The target is nucleoid-associated protein GYA57_11860 from Myxococcia.

Target sequence: MTKPGRGFTGGFAEFQRQAMRIQRKLETLQEELKTRQQEATVGGGKVTAVVSGGKEVVSVRIDPSMLKPEEAEMLQDMVVSAVNAALKKVDEMIDAETNKITGGLKIPGLT

Starting binder sequence: SFFERIVEILENEVKTKEELIKALKELIEEAKKMPGIIQTLFLEIVAKMMLMMLEMNEYISEDDLQSMIKFAVKFIKLYIKKLEENQ

The predicted pose of the binder on its target:
């Protein structure tokens, strides 16, 4: 009587431990990210938006030269653009920091 | 929602390795639509790890398969709860 072919053995318990470790690290990262910021500038420096890692707008800085009634629509568009650009940088930061956490993973059952 | 439906599929319809692989692939594709959300990135990471383990091992015991299904259900339910708390 021969033993059946080898299957996946015991490795899932280690996988579960690694997944829980990753979960804890990501929860800590999420709280740390709330204190981080990204900024974006449009219009050659006329408008700068700052957004937190929690995806909240922290500040918008507008060069006084844009504070003219005839510039109002352009200013609104530039603010939207600056905020959206800063939010994209936050998304990229979150993805990059998450990838750092996964870079040290051991995956049971590979050997 | 999609995530509630995949939980029902995992609980009631998934019985084989191949069915679990299919469910995990669908989960990963849905998670990719939501960039920059850390809970969704974690869901995608765990699903990819499970998929890799399933595809790299020729055999999975019935006990291990059931353990993986239960873990996936628990994990996705936690994810749904965390998303609702952030709304």
């Amino acid at each position: 009587m021969t033993k059946p072919g080898r299957g996946f053995t015991g490795g899932f318990a280690e996988f579960q431990r690694q997944a829980m470790r990753i979960q804890r690290k990501l929860e800590t990262l999420q709280e740390e990210l709330k204190t981080r910021q990204q900024e974006a500038t449009v219009g050659g420096g006329k408008v700068t938006a700052v957004v937190s890692g929690g995806k909240e707008v922290v500040s918008v800085r507008i060069d006084p030269s844009m504070l003219k009634p005839e510039e109002a629509e352009m200013l609104q568009d530039m603010v939207v653009s600056a905020v959206n650009a800063a939010l994209k940088k936050v998304d990229e930061m979150i993805d990059a920091e998450t990838n750092k956490i996964t870079g040290g993973l051991k995956i049971p059952g590979l050997t | 929602s999609f995530f509630e439906r995949i939980v029902e599929i995992l609980e009631n319809e998934v019985k084989t390795k191949e069915e679990l692989i299919k469910a995990l692939k669908e989960l990963i594709e849905e998670a990719k639509k939501m960039p920059g959300i850390i809970q969704t990135l974690f869901l995608e990471i765990v699903a990819k790890m499970m998929l890799m383990m399933l595809e790299m091992n020729e055999y999975i015991s019935e006990d291990d398969l059931q353990s993986m299904i239960k873990f996936a259900v628990k994990f996705i339910k936690l994810y749904i709860k965390k998303l609702e708390e952030n709304q």

Every outcome here is computed from the interface of a predicted structure, and nothing is measured.

The first variant carries F42->L in binder helix 3 and performs in silico on a par with the starting design, which remains the reference. Phenylalanine lies against the target's A19, I22, Q23 and L26, and the smaller leucine keeps all of these but A19. An aliphatic side chain seems to cover this stretch of target helix about as well as an aromatic ring.

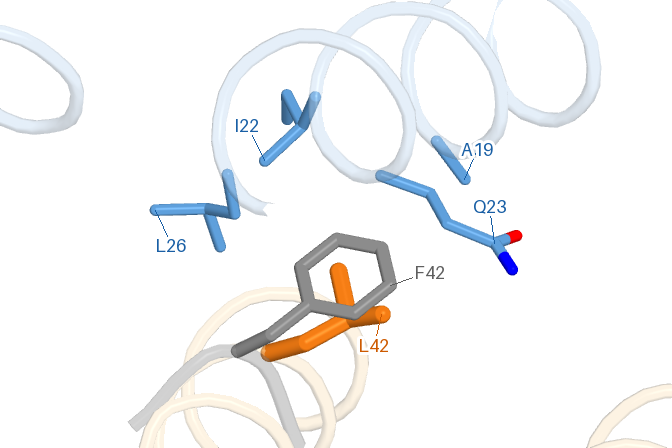
F42->L beside target A19, I22, Q23 and L26, with the old side chain in gray, the new one in orange and target residues in blue. Here and below, any dashes link polar atoms that lie close in one sampled model; the text follows the consensus of the predictions, so the two can differ.

I38->T, near the start of helix 3, underperforms the reference in silico and is dropped. Isoleucine nestles among the target's L26, L29, Q30 and I94, a largely nonpolar patch. The threonine variant cannot be placed reliably on the target, so its contacts are unknown. A smaller side chain bearing a hydroxyl group plausibly suits this patch poorly.

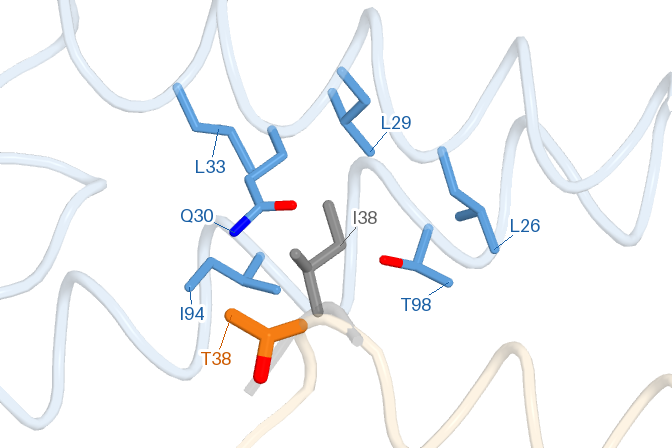
I38->T with target L26, L29, Q30 and I94.

With L41->Y in helix 3, computed performance is about unchanged, and leucine stays. Both side chains rest on target T98, and tyrosine adds a hydrogen bond to target N99, while binder I45 picks up target I22. An added hydrogen bond need not help, since its partners must give up bonds to water to form it.

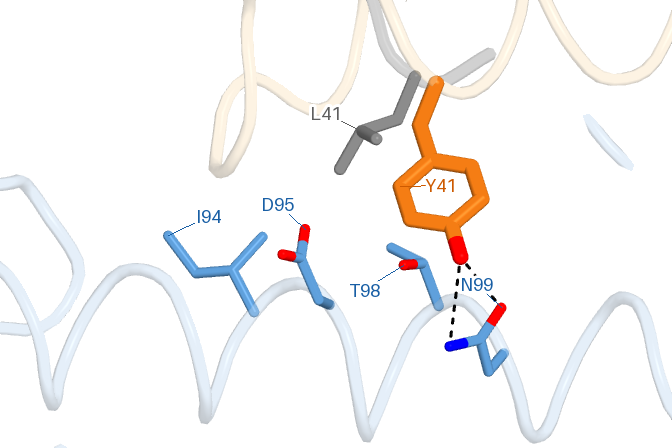
L41->Y with target I94, D95, T98 and N99.

The next variant pairs I37->W, in the loop before helix 3, with D64->W in helix 4. It underperforms in silico, and neither substitution is kept. Binder position 37 merely grazes the target, at K55 before and Q30 after. W64 retains aspartate's contact with target F8, hydrogen-bonds to that residue's backbone and reaches target F12. Binder I45 and Y59 gain contacts too, but binder M53 loses target F8 and F12. The bulky indole may crowd out M53, although the effects of the two substitutions cannot be separated.

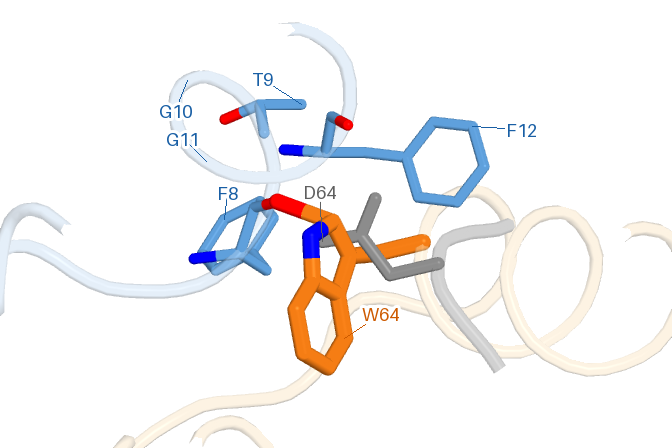
D64->W with the target segment from F8 to F12.

M50->H in helix 3 underperforms the reference in silico and is set aside. Histidine still meets target F15, as methionine does, while binder F71 shifts from target F12 to A19. The polar imidazole is probably a poorer partner for this hydrophobic surface than flexible, nonpolar methionine.

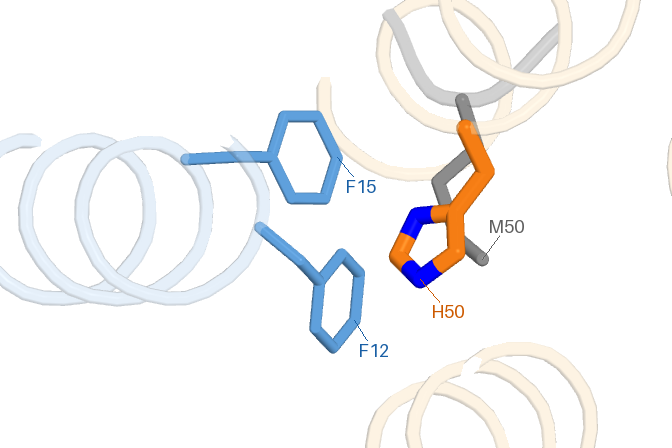
M50->H with target F12 and F15.

At the same position, M50->N also underperforms in silico, so methionine remains. The short amide only brushes target F15. Binder M49, M53 and F71 find new contacts, but F71 again leaves target F12, and binder F42 loses target I22. Together with the histidine result, this suggests that polarity is unwelcome beside target F15.

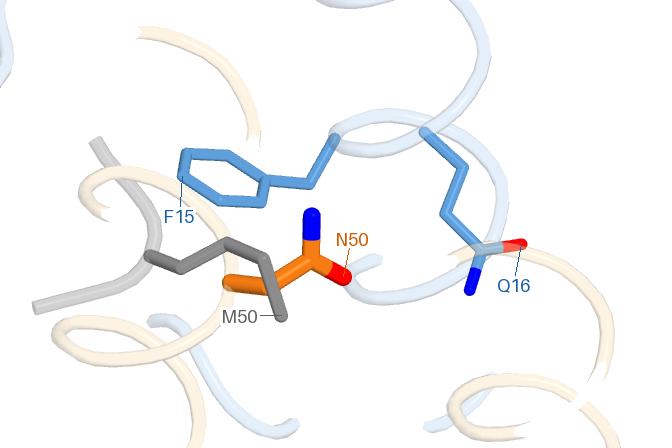
M50->N with target F15 and Q16.

Substituting I38->L in helix 3 gives a variant that underperforms in silico and is not retained. Leucine keeps target Q30 and I94 but loses L26 and L29, and a new contact between binder V46 and target A19 does not compensate. Leucine and isoleucine share a size and differ in where they branch, so shape appears to matter here as well as hydrophobicity.

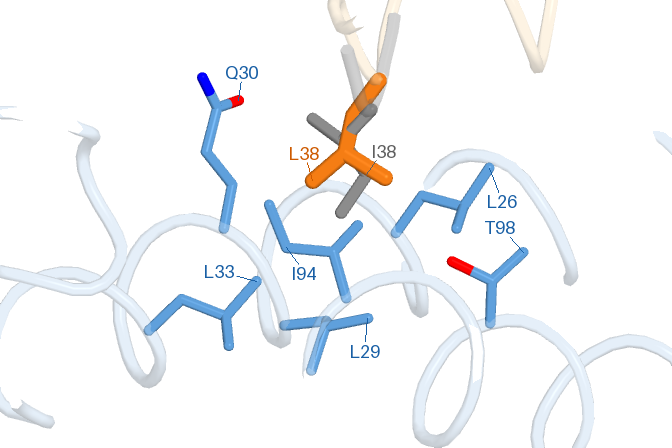
I38->L with target L26, L29, Q30 and I94.

M50->L, in helix 3, matches the reference in silico without replacing it. Leucine sits against target F15 just as methionine does. Since histidine and asparagine both fare worse, the likely requirement is a nonpolar side chain of roughly this size, with no special need for sulfur.

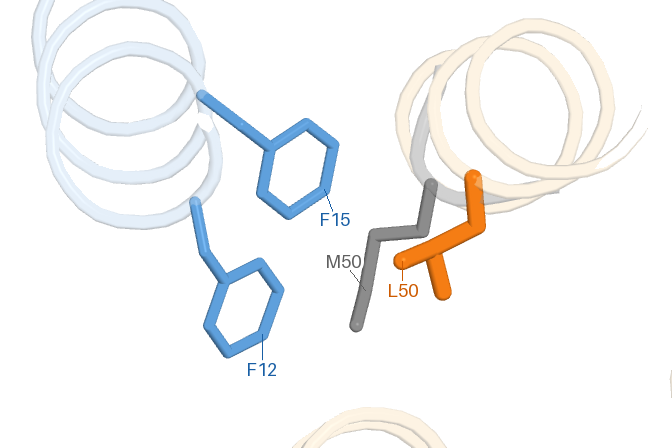
M50->L with target F12 and F15.

The helix 3 substitution I45->K outperforms the reference in silico, and this variant becomes the new reference. Lysine, like isoleucine, leans on target T102, so the differences lie elsewhere. Binder F42 gains target T102 and L105, and binder M49 gains target K106. Meanwhile the binder's G36 loses its backbone hydrogen bond to target K55, its L41 leaves target T98, and its F71 leaves target F15. Lysine can pack with its long hydrocarbon stem while keeping its charge in water, which may let the target's C-terminal segment settle closer along helix 3.

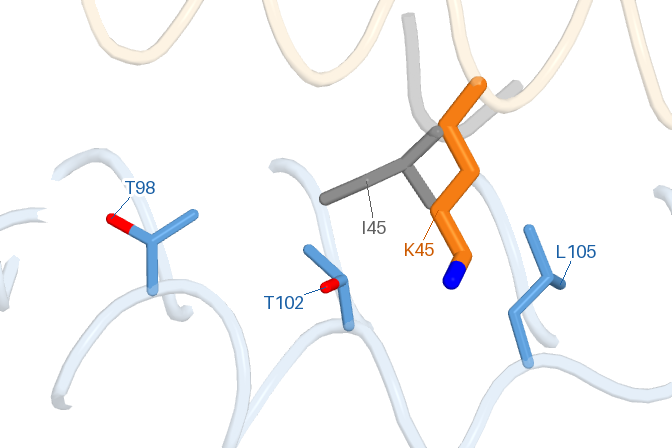
I45->K with target T98, T102 and L105.

On this K45 background, F42->Y makes little difference in silico and is not adopted. Tyrosine preserves the packing against target I22, Q23, L26, T102 and L105, and exchanges packing against target A19 for a hydrogen bond to its backbone. Binder L78 loses target M20. The site apparently accommodates a hydroxyl group without rewarding it.

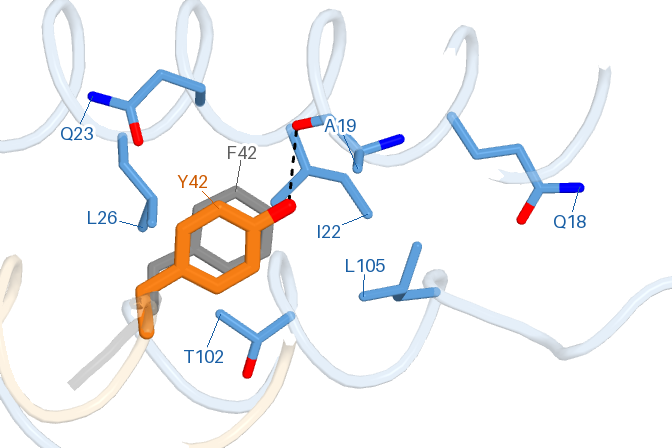
F42->Y with target A19, I22, Q23, L26, T102 and L105.

F42->Q likewise comes out level in silico, leaving phenylalanine in place. Glutamine hydrogen-bonds to the backbone of target A19 and keeps target Q23, L26 and T102, but gives up I22 and L105. Elsewhere, the backbone of binder G36 bonds to target K55 and D95, binder L41 meets target D95, and binder L78 leaves target M20. These gains may offset the lost packing. A residue with extensive contacts can evidently still be replaceable.

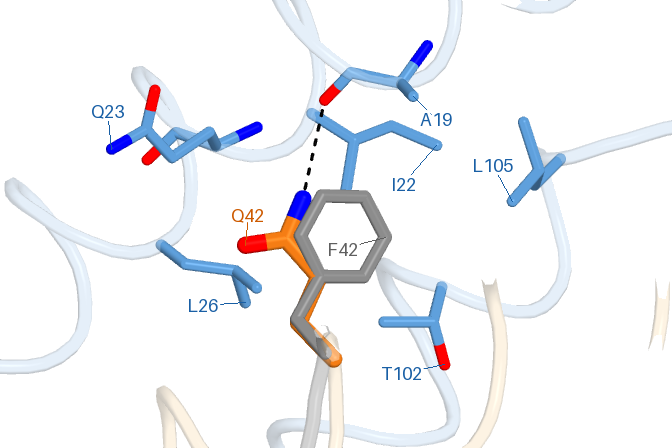
F42->Q with target A19, I22, Q23, L26, T102 and L105.

G36->R and I37->S arrive together in the loop before helix 3. The variant outperforms the reference in silico, and both substitutions are carried forward. Where glycine only skims target K55, R36 bonds to it through the backbone, lies along target D91 and D95, and forms a salt bridge with D95. Binder I37 has no stable target contact, and S37 just grazes target I94. Nearby, binder I38 trades target I94 for L29 and L33, and binder L41 regains target T98. A positive side chain facing acidic residues is an appealing explanation, but serine may also help by reshaping the loop, and neither is tested alone.

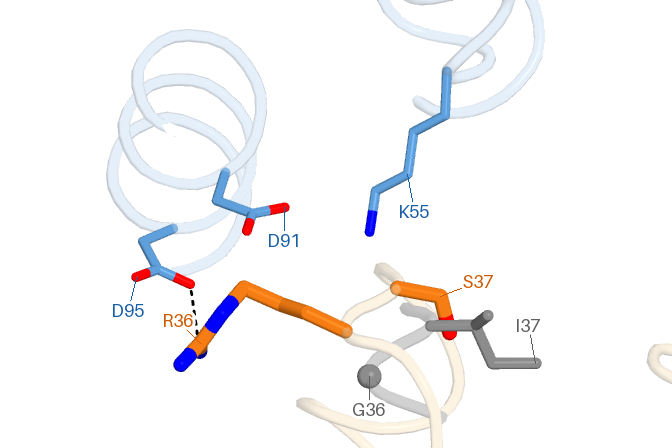
G36->R and I37->S with target K55, D91 and D95.

Next comes I38->P, which outperforms the R36/S37 reference in silico and takes its place. Proline holds isoleucine's contacts with target L26, L29, Q30 and L33 and adds I94. Binder L41 also reaches target I94, while binder R36 stops packing against target D95 but keeps the salt bridge. Proline disrupts the middle of a helix yet often suits its first turn, where no backbone NH is needed for helical hydrogen bonding. Its compact, nonpolar ring may fit the patch while steadying the start of helix 3. Threonine and leucine are tested only on the starting design, so comparison with them is indirect.

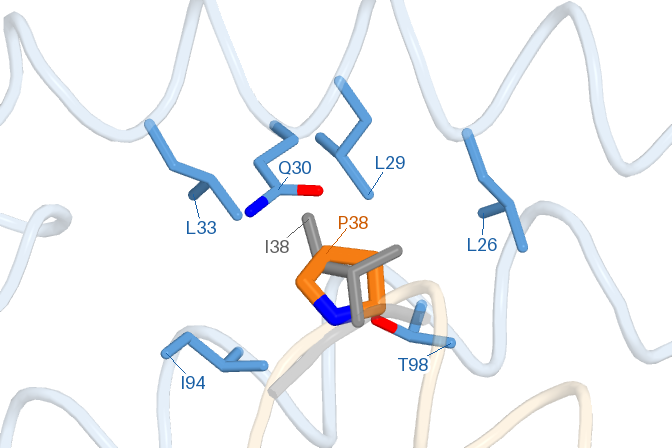
I38->P with target L26, L29, Q30, L33 and I94.

Farther along helix 3, M52->E ties with the reference in silico and is not kept. Glutamate touches target I107 as methionine does, perhaps using its methylene groups while the carboxylate stays exposed to water.

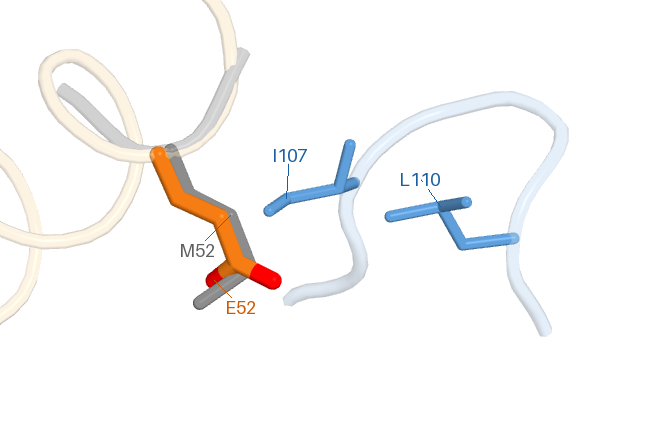
M52->E with target I107 and L110.

In helix 4, S67->E leaves computed performance about where it is, so serine stays. Serine sits against target F12, whereas glutamate makes only glancing contact with target F12 and Q16. Binder N57 gains target F8. The serine contact appears to be either minor or easily compensated.

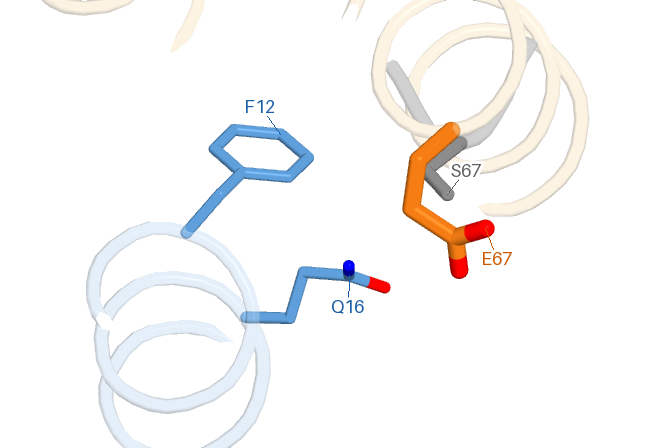
S67->E with target F12 and Q16.

The M52->K variant neither outperforms nor underperforms in silico, and the reference stands. Lysine preserves methionine's contact with target I107, and binder N57 again meets target F8. Since opposite charges give the same outcome, electrostatics probably matters little at this helix 3 position.

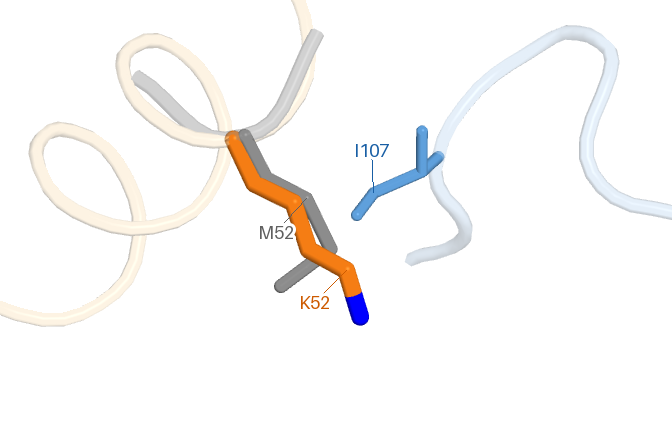
M52->K with target I107.

F42->L, now made on the reference containing R36, S37, P38 and K45, again performs comparably in silico and is not adopted. Leucine keeps target I22, Q23 and L26 but loses A19, T102 and L105, while binder F75 picks up target A19. The ring's extra reach seems dispensable in this background too.

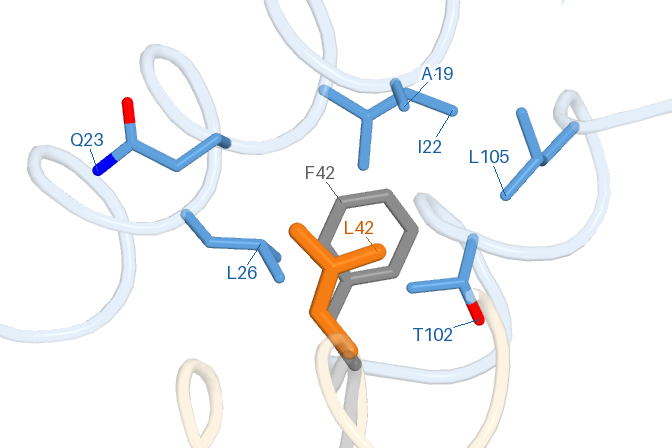
F42->L with target A19, I22, Q23, L26, T102 and L105.

Y59->S, in the loop between helices 3 and 4, runs even with the reference in silico, and tyrosine is retained. Tyrosine rests on target G5, whereas serine has no lasting target contact, and binder N57 gains target F8. The contact with the target's G5 probably contributes little.

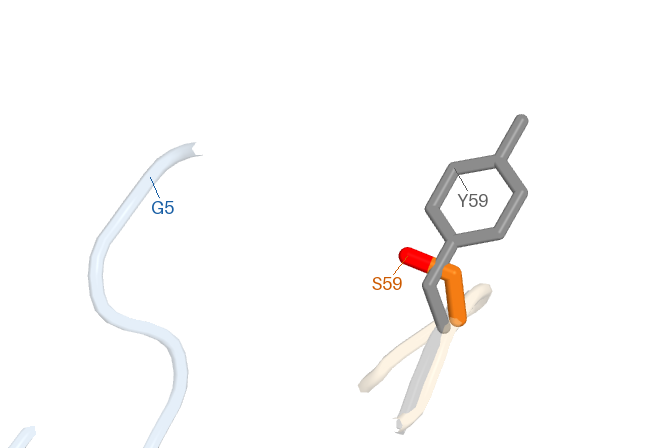
Y59->S with target G5.

The best design overall carries G36->R, I37->S, I38->P and I45->K. It outperforms the starting design in silico by a large margin, and its interface is predicted with confidence.

Final binder sequence: SFFERIVEILENEVKTKEELIKALKELIEEAKKMPRSPQTLFLEKVAKMMLMMLEMNEYISEDDLQSMIKFAVKFIKLYIKKLEENQ

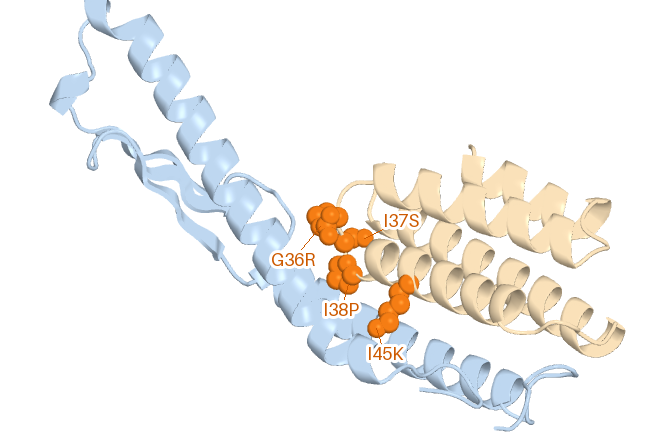
The whole final complex, with the target in pale blue, the binder in pale orange and side chains that differ from the start as orange spheres.

The predictions favor a binder whose helix 3 begins with a compact, nonpolar residue at position 38, fitted against target L26, L29, Q30, L33 and I94. Proline does best, at least following R36 and S37, a pair that is favored together and places a positive charge by target D91 and D95. At binder position 45, beside target T102, lysine is preferred to isoleucine. Position 50 calls for a nonpolar side chain, methionine or leucine, against target F15. Binder M49, M53, M68 and F71 provide much of the remaining modelled cover for target F8, F12 and F15, though no variant tests them.

Other binder positions are more permissive. Position 42 accepts phenylalanine, leucine, tyrosine or glutamine, position 52 accepts either charge, and the substitutions tried at 41, 59 and 67 make little difference. The predictions argue against threonine or leucine at 38, histidine or asparagine at 50, and the tryptophan pair at 37 and 64. They also give no reason to pursue hydrogen bonds for their own sake, since those added at 41 and 42 bring no net gain in predicted binding.